Changing a minibinder against DUF4926, one variant at a time

The target is the bacterial protein DUF4926: MIPDIGDIIELVTDIPEKNLRAGVRGAVVHCHGNDVYEIEFTDENGETLDFSALHAKHFIVVWRAETRQWIPIAEQTSALVAGLPDDAAKEVLDFARFLFMRNYQSAGYKVLRKNSLSQHKHHTQIV

The starting minibinder is: SPTIPELIRWINEKNVVINERSDMIRNGEGGKEDQEAALFVVQSLTRYVPRLEKMLKEEIAKQ

Computed backbone of the complex, before any changes:
Amino acid sequence: MIPDIGDIIELVTDIPEKNLRAGVRGAVVHCHGNDVYEIEFTDENGETLDFSALHAKHFIVVWRAETRQWIPIAEQTSALVAGLPDDAAKEVLDFARFLFMRNYQSAGYKVLRKNSLSQHKHHTQIV
Amino acid sequence: SPTIPELIRWINEKNVVINERSDMIRNGEGGKEDQEAALFVVQSLTRYVPRLEKMLKEEIAKQ
Repeated sequence: MIPDIGDIIELVTDIPEKNLRAGVRGAVVHCHGNDVYEIEFTDENGETLDFSALHAKHFIVVWRAETRQWIPIAEQTSALVAGLPDDAAKEVLDFARFLFMRNYQSAGYKVLRKNSLSQHKHHTQIV
Repeated sequence: SPTIPELIRWINEKNVVINERSDMIRNGEGGKEDQEAALFVVQSLTRYVPRLEKMLKEEIAKQ
């Protein structure tokens, strides 16, 4: 996704020389070219901390001005993975598979037990 | 460093975007979180224009 004016971004790297930490959010106010953008960062009260020129490798888009929609978590995750080396990206995929299987098994098991308990207390045939 | 024509163009472009996004906010589209995000961005752009205007004044003064 190419950042554009009016988008909200989130830092994915620390920028120590500007006292900016990963996870802080800002607004894109200008496009400089060469994948460099002017970002306004604000404090918790909405007051300007700084306007900083940053390369897009330091952030991801979290809200699109064009659509006025927050970017889904899955798409934000994909943007992060796209910036990783193949080995690190595979680690993310492996962890996602682990979580998916755990969530599917837990949810499915609880649903089946819940339905069985709600169907009345009688001796059902063992099949 | 930006030229005088570039700074004028950038200021005009930001004002167009500010007006367009302000109209969308006034029309009440989207939920509360979308309205807050839209307003946050419009306010950021609004704060950026004076910085461009200052740069323009400084560049003109070099003539």

Nothing here was measured: every structure and every effect on binding is a computed prediction.

The first variant makes two changes in the binder's second helix, D34->E and Y48->G. D34 only grazes the target's W63, R68 and W70, while Y48 lies against its V29, H30, E38 and F51. The predicted hold on the target is far looser than the starting design's, and no reliable bound structure emerges. Losing the tyrosine ring is the likelier cause, since glycine covers none of that surface and also destabilizes helices.

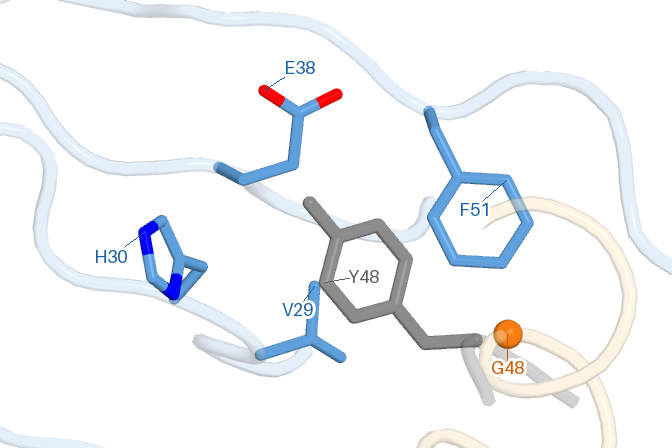
Y48->G laid onto the earlier design's pose near target V29, H30, E38 and F51, with the old side chain gray, the new one orange and target residues blue. Dashes in these pictures mark polar contacts in a single prediction; the description keeps to bonds found in a majority of the models.

Next come A38->I and R51->K, both in the second helix. A38 touches the target's W63, and R51 rests on its F51. The pair makes the binder much less sticky in the model, with no dependable placement. Branched isoleucine may crowd the tryptophan, or lysine may miss the flat group that lets arginine stack on a ring.

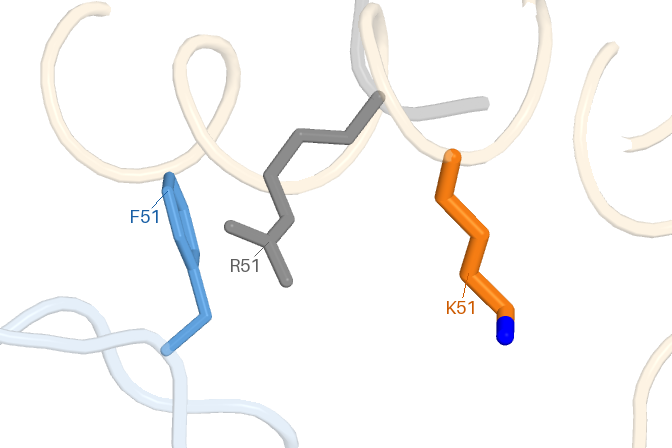
R51->K laid onto the earlier design's pose, beside target F51.

The next variant combines K14->L, Q35->M and Y48->D. K14, in the first helix, packs against the target's H30 and hydrogen bonds to it. Q35 has no lasting contact, and Y48 covers the patch around target V29. Predicted binding drops sharply, leaving the pose uncertain. Aspartate would put a short, negative side chain beside the target's acidic E38, a plausible problem, though the other changes may contribute.

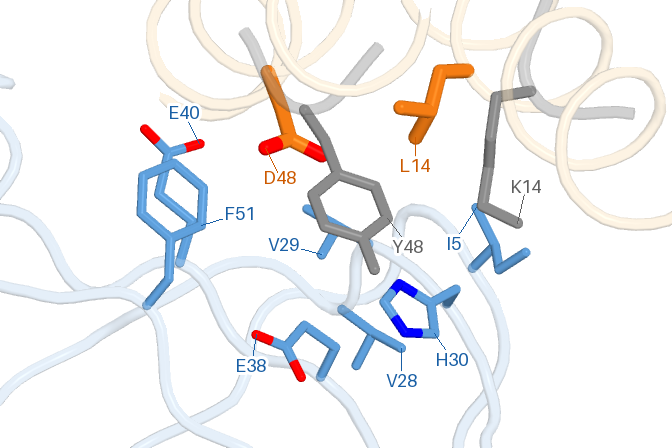
Y48->D and K14->L, with target residues including I5, V29, H30, E38 and F51.

Consider E29->D with L45->K. The binder's E29, in the loop between helices, forms a salt bridge with target R68, and L45 nestles against target I5 and V29. Computed affinity is greatly lowered, and the binder finds no convincing position. A shorter acid might fall short of the arginine, but a charge between two greasy side chains looks more costly.

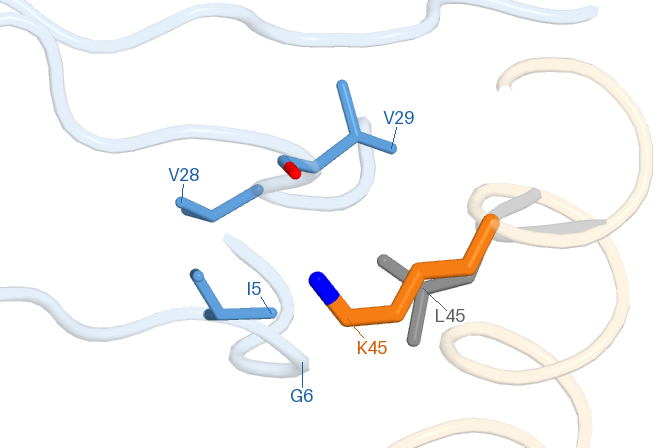
L45->K laid onto the earlier design's pose, near target I5, G6, V28 and V29.

W10->K, made alone, replaces a first-helix tryptophan that leans on the target's H30. With it in place, the binder is predicted to fall far short of the starting design, again without a trustworthy pose. In this setting, at least, the broad ring seems to supply packing that a flexible lysine cannot.

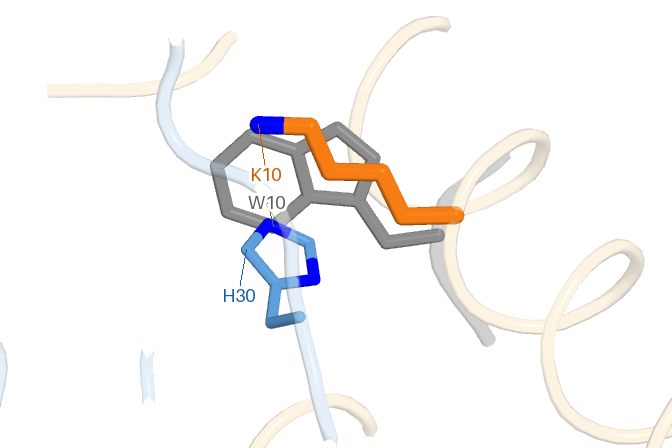
W10->K beside target H30.

The next variant pairs W10->K with R21->M. W10 sits on target H30, while R21, further along the first helix, just brushes target A65. The modelled grip is tighter, and this becomes the working design, with both changes kept. K10 packs against H30, and M21 reaches the target's W63 and R68. Binder F40 and L52 gain contacts with target T42 and H30 respectively, while A38 loses W63. Since W10->K alone fared so badly, R21->M makes the difference. Methionine probably suits the tryptophan's nonpolar surface, and it removes a positive charge near R68.

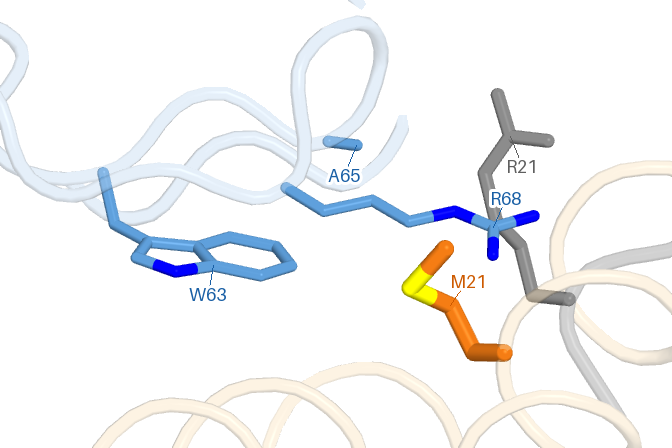
R21->M with target W63, A65 and R68.

Now K10->A, V41->E and L45->V go in together. K10 touches target H30, V41 sits against target G6, I8 and W63, and L45 meets target I5 and V29. The variant is predicted to be far less sticky than the working design, and its pose is unresolved. Burying glutamate in valine's nonpolar site is the main suspect, although the two smaller side chains could also give up packing.

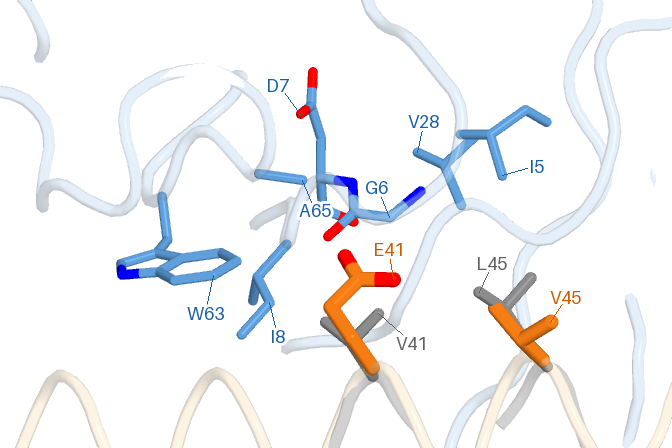
V41->E and L45->V laid onto the earlier design's pose, near target I5, G6, I8 and W63.

K14->A, N15->Q and S22->L all fall in the first helix. K14 now touches target I5 as well as hydrogen bonding to H30, while N15 and S22 make no regular contact. Predicted binding holds about steady, so the working design stays. A14 only skims I5, and Q15 and L22 remain out of contact. Binder Y48 picks up a hydrogen bond to H30, which may offset the lysine's, while L52 loses touch with that histidine.

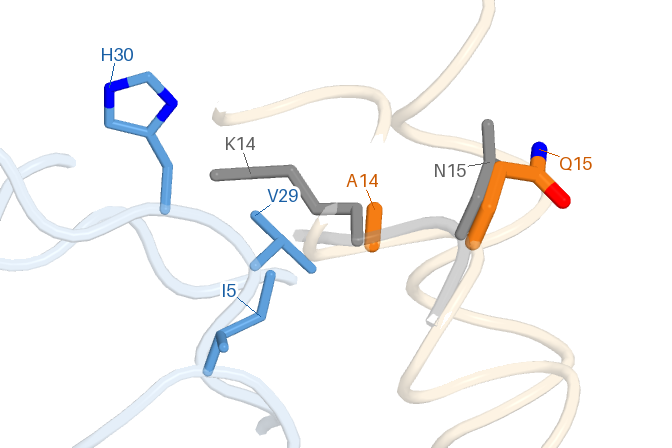
K14->A and N15->Q, with target I5, V29 and H30.

Take D34->N by itself. The binder's aspartate lies at the fringe of target W63, R68 and W70, hardly touching them. Computed affinity is raised, and N34 joins the working design. The asparagine hydrogen bonds to W63, and binder A38 regains its packing on the same tryptophan. The amide is about the size of the acid, but it is neutral and can donate hydrogen bonds as well as accept them, which probably fits better beside these rings.

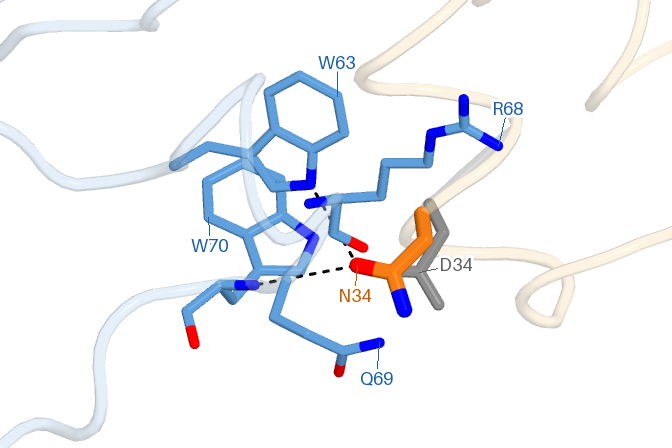
D34->N among target W63, R68, Q69 and W70.

The following variant carries F40->I, Y48->F and L52->H in the second helix. The binder's F40 spans target I8, G26 and A27, Y48 covers target V29, H30, E38 and F51, and L52 touches H30. In the model it roughly matches the working design and is not kept. I40 retains only I8, while H52 still meets H30. F48 keeps all of tyrosine's packing partners, suggesting that the ring matters more there than the hydroxyl.

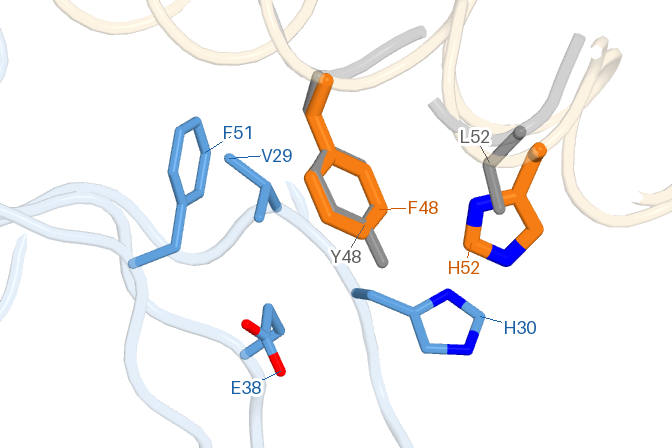
Y48->F and L52->H, with target V29, H30, E38 and F51.

Then come K10->Y, M24->F and F40->Y. K10 and M24, in the first helix, pack against target H30 and R68 respectively, and F40 lies over target I8, G26 and A27. The predicted hold is tighter, and all three changes enter the working design. Y10 and F24 keep the same partners, now offering them flat rings. Y40 keeps phenylalanine's contacts and adds packing and a hydrogen bond with target T42. Binder V17 also meets target I5, while E29 loses its salt bridge and L52 its contact with H30. Any of the new side chains could be responsible for the gain.

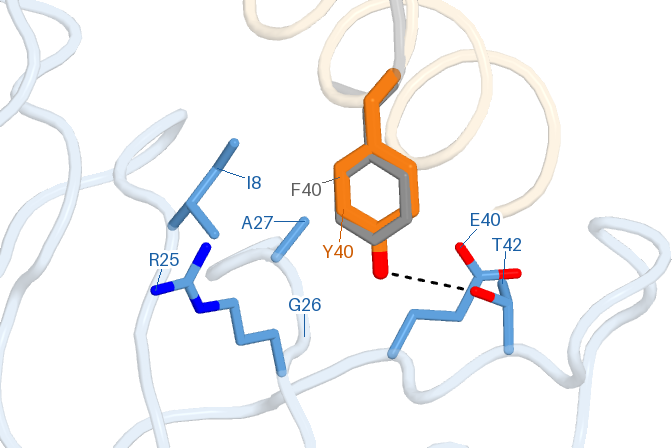
F40->Y with target residues including I8, G26, A27 and T42.

The next changes are Y10->T, V17->Y and V41->L. Y10 rests on target H30, V17 on target I5, and V41 on target G6, I8 and W63. Together they leave the binder much less sticky, according to the prediction. T10 hardly reaches H30, and L41 keeps only G6. Y17 packs against I5 and target A65 and hydrogen bonds to the I5 backbone, yet these additions do not save the variant. The longer leucine may fit poorly in valine's site, or the bulky Y17 may push the binder away.

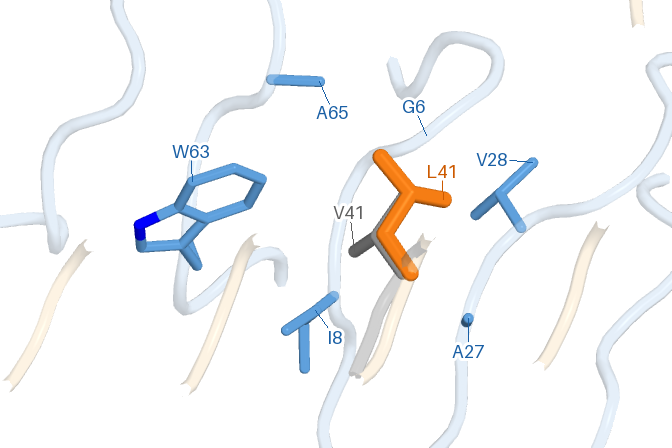
V41->L with target residues including G6, I8 and W63.

K14->L is now made alone, replacing the binder lysine that touches target I5 and hydrogen bonds to H30. Modelled binding stays about level, and the change is not kept. L14 makes only glancing contact with target I5 and V29, and binder Y40 slips off target A27. As with alanine here, the hydrogen bond seems dispensable. This also points toward Y48->D in the earlier variant that contained both.

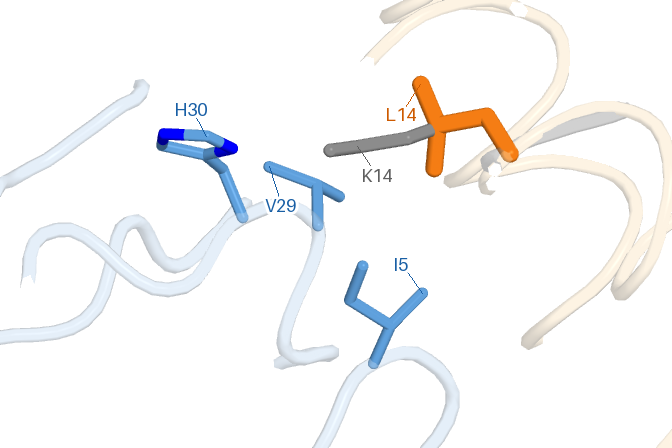
K14->L with target I5, V29 and H30.

Consider E20->K, which reverses the charge of a first-helix residue that scarcely touches target R68. Predicted affinity is neither clearly raised nor lowered, and the working design stands. K20 is just as marginal a contact, so the position is probably too peripheral for its charge to matter much.

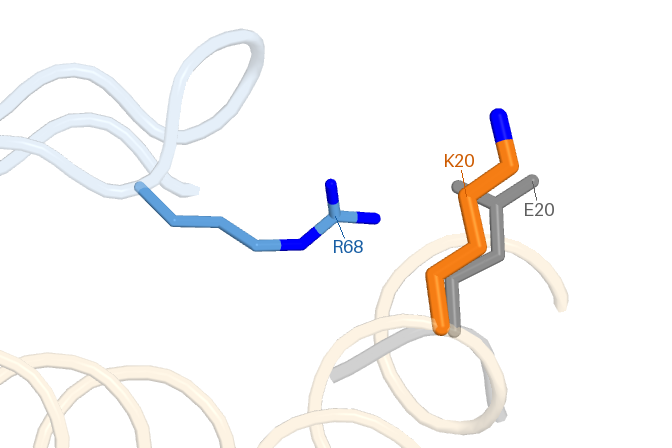
E20->K near target R68.

Another variant combines E20->Q, A37->K and Y40->R. E20 grazes target R68, A37 packs against target W63 and W70, and Y40 covers target I8, G26, A27 and T42. The result is expected to perform about like the working design and is set aside. Q20 stays peripheral, while K37 keeps both tryptophans and adds I8. R40 packs only on G26, but forms a salt bridge with the target's E40 and a hydrogen bond to its backbone. Nearby hydrogen bonds rearrange, and binder M21 and A38 lose W63. The gains and losses plausibly cancel.

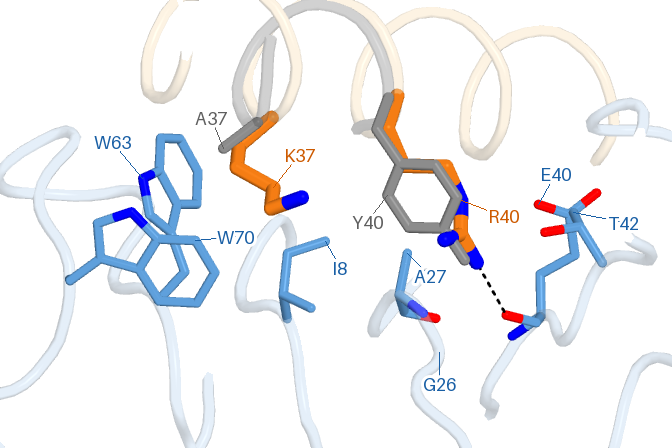
Y40->R and A37->K, with target residues including I8, G26, E40, W63 and W70.

Next are E13->F and N34->S. E13, in the first helix, only brushes target I5, while N34 hydrogen bonds to target W63 and, in the current design, to the backbone of W70. The computed grip is looser, so neither is kept. F13 packs against I5, but S34 bonds only to W70. Among other shifts, binder A38 loses W63 and M21 loses target A65. Serine may be too short to bridge the two tryptophans, though a cost from F13 cannot be excluded.

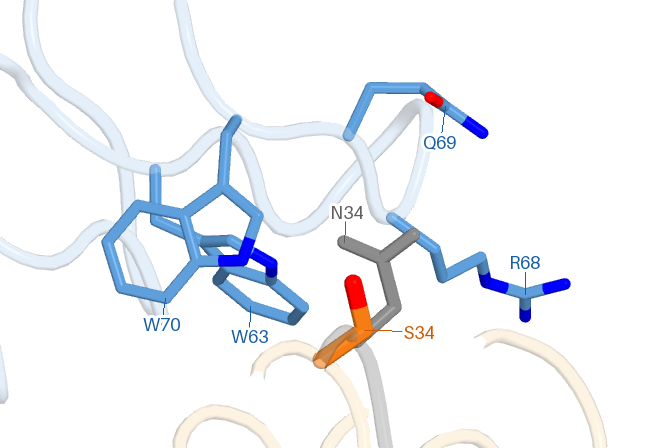
N34->S among target W63, R68, Q69 and W70.

The changes V17->I, E33->A and L45->K touch both helices. V17 packs against target I5, the backbone of E33 hydrogen bonds to target W70, and L45 lies on target I5 and V29. The binder becomes far less sticky in the prediction, and the working design stays. I17 keeps I5, and A33 keeps the backbone bond and adds packing on W70. K45, however, has no stable contact, and binder S44 stops packing against target E40. Both variants with K45 fare very badly, which suggests that this patch needs a nonpolar partner.

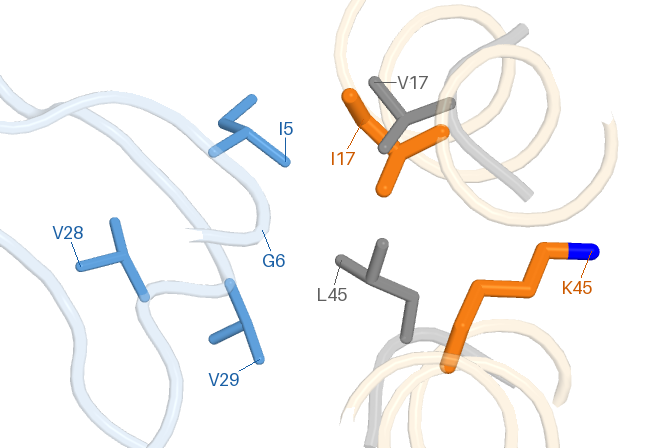
L45->K and V17->I, with target I5, G6, V28 and V29.

The best design overall carries W10->Y (by way of lysine), R21->M, M24->F, D34->N and F40->Y. It is predicted to bind far better than the start, with a confidently modelled interface.

Its sequence is: SPTIPELIRYINEKNVVINEMSDFIRNGEGGKENQEAALYVVQSLTRYVPRLEKMLKEEIAKQ

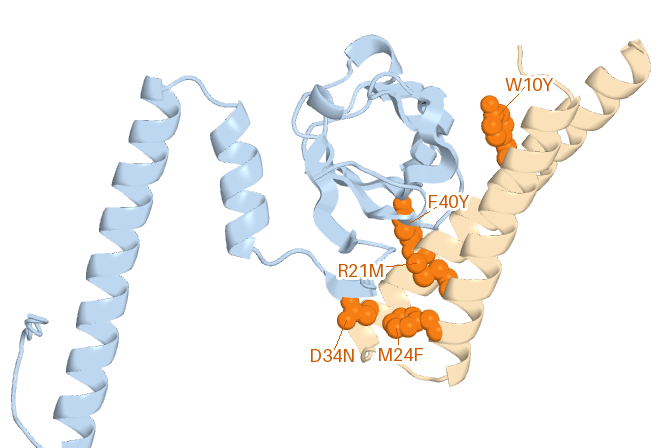
The whole final complex, with the target pale blue, the binder pale orange and the side chains that differ from the start as orange spheres.

For this target, the predictions favor a nonpolar core on the binder's second helix: valine at 41 against target G6, I8 and W63, leucine at 45 against target I5 and V29, and tyrosine or phenylalanine at 48 over target V29, H30, E38 and F51. Around the target's W63, R68 and W70, they favor methionine at binder position 21 and asparagine at 34, the two best-supported gains. Aromatic rings at binder positions 10, 24 and 40 help as a group, although 40 also accepts isoleucine or arginine alongside other changes.

At the polar edge, binder S44 and R47 hydrogen bond and form a salt bridge, respectively, with target E40, but neither was varied. Binder positions 14 and 20 appear forgiving. The predictions argue against a charge at 41 or 45 and against removing the ring at 48. They also suggest caution with larger side chains at 38 and 41, lysine at 51 and serine at 34, though each of these was tried only together with other changes.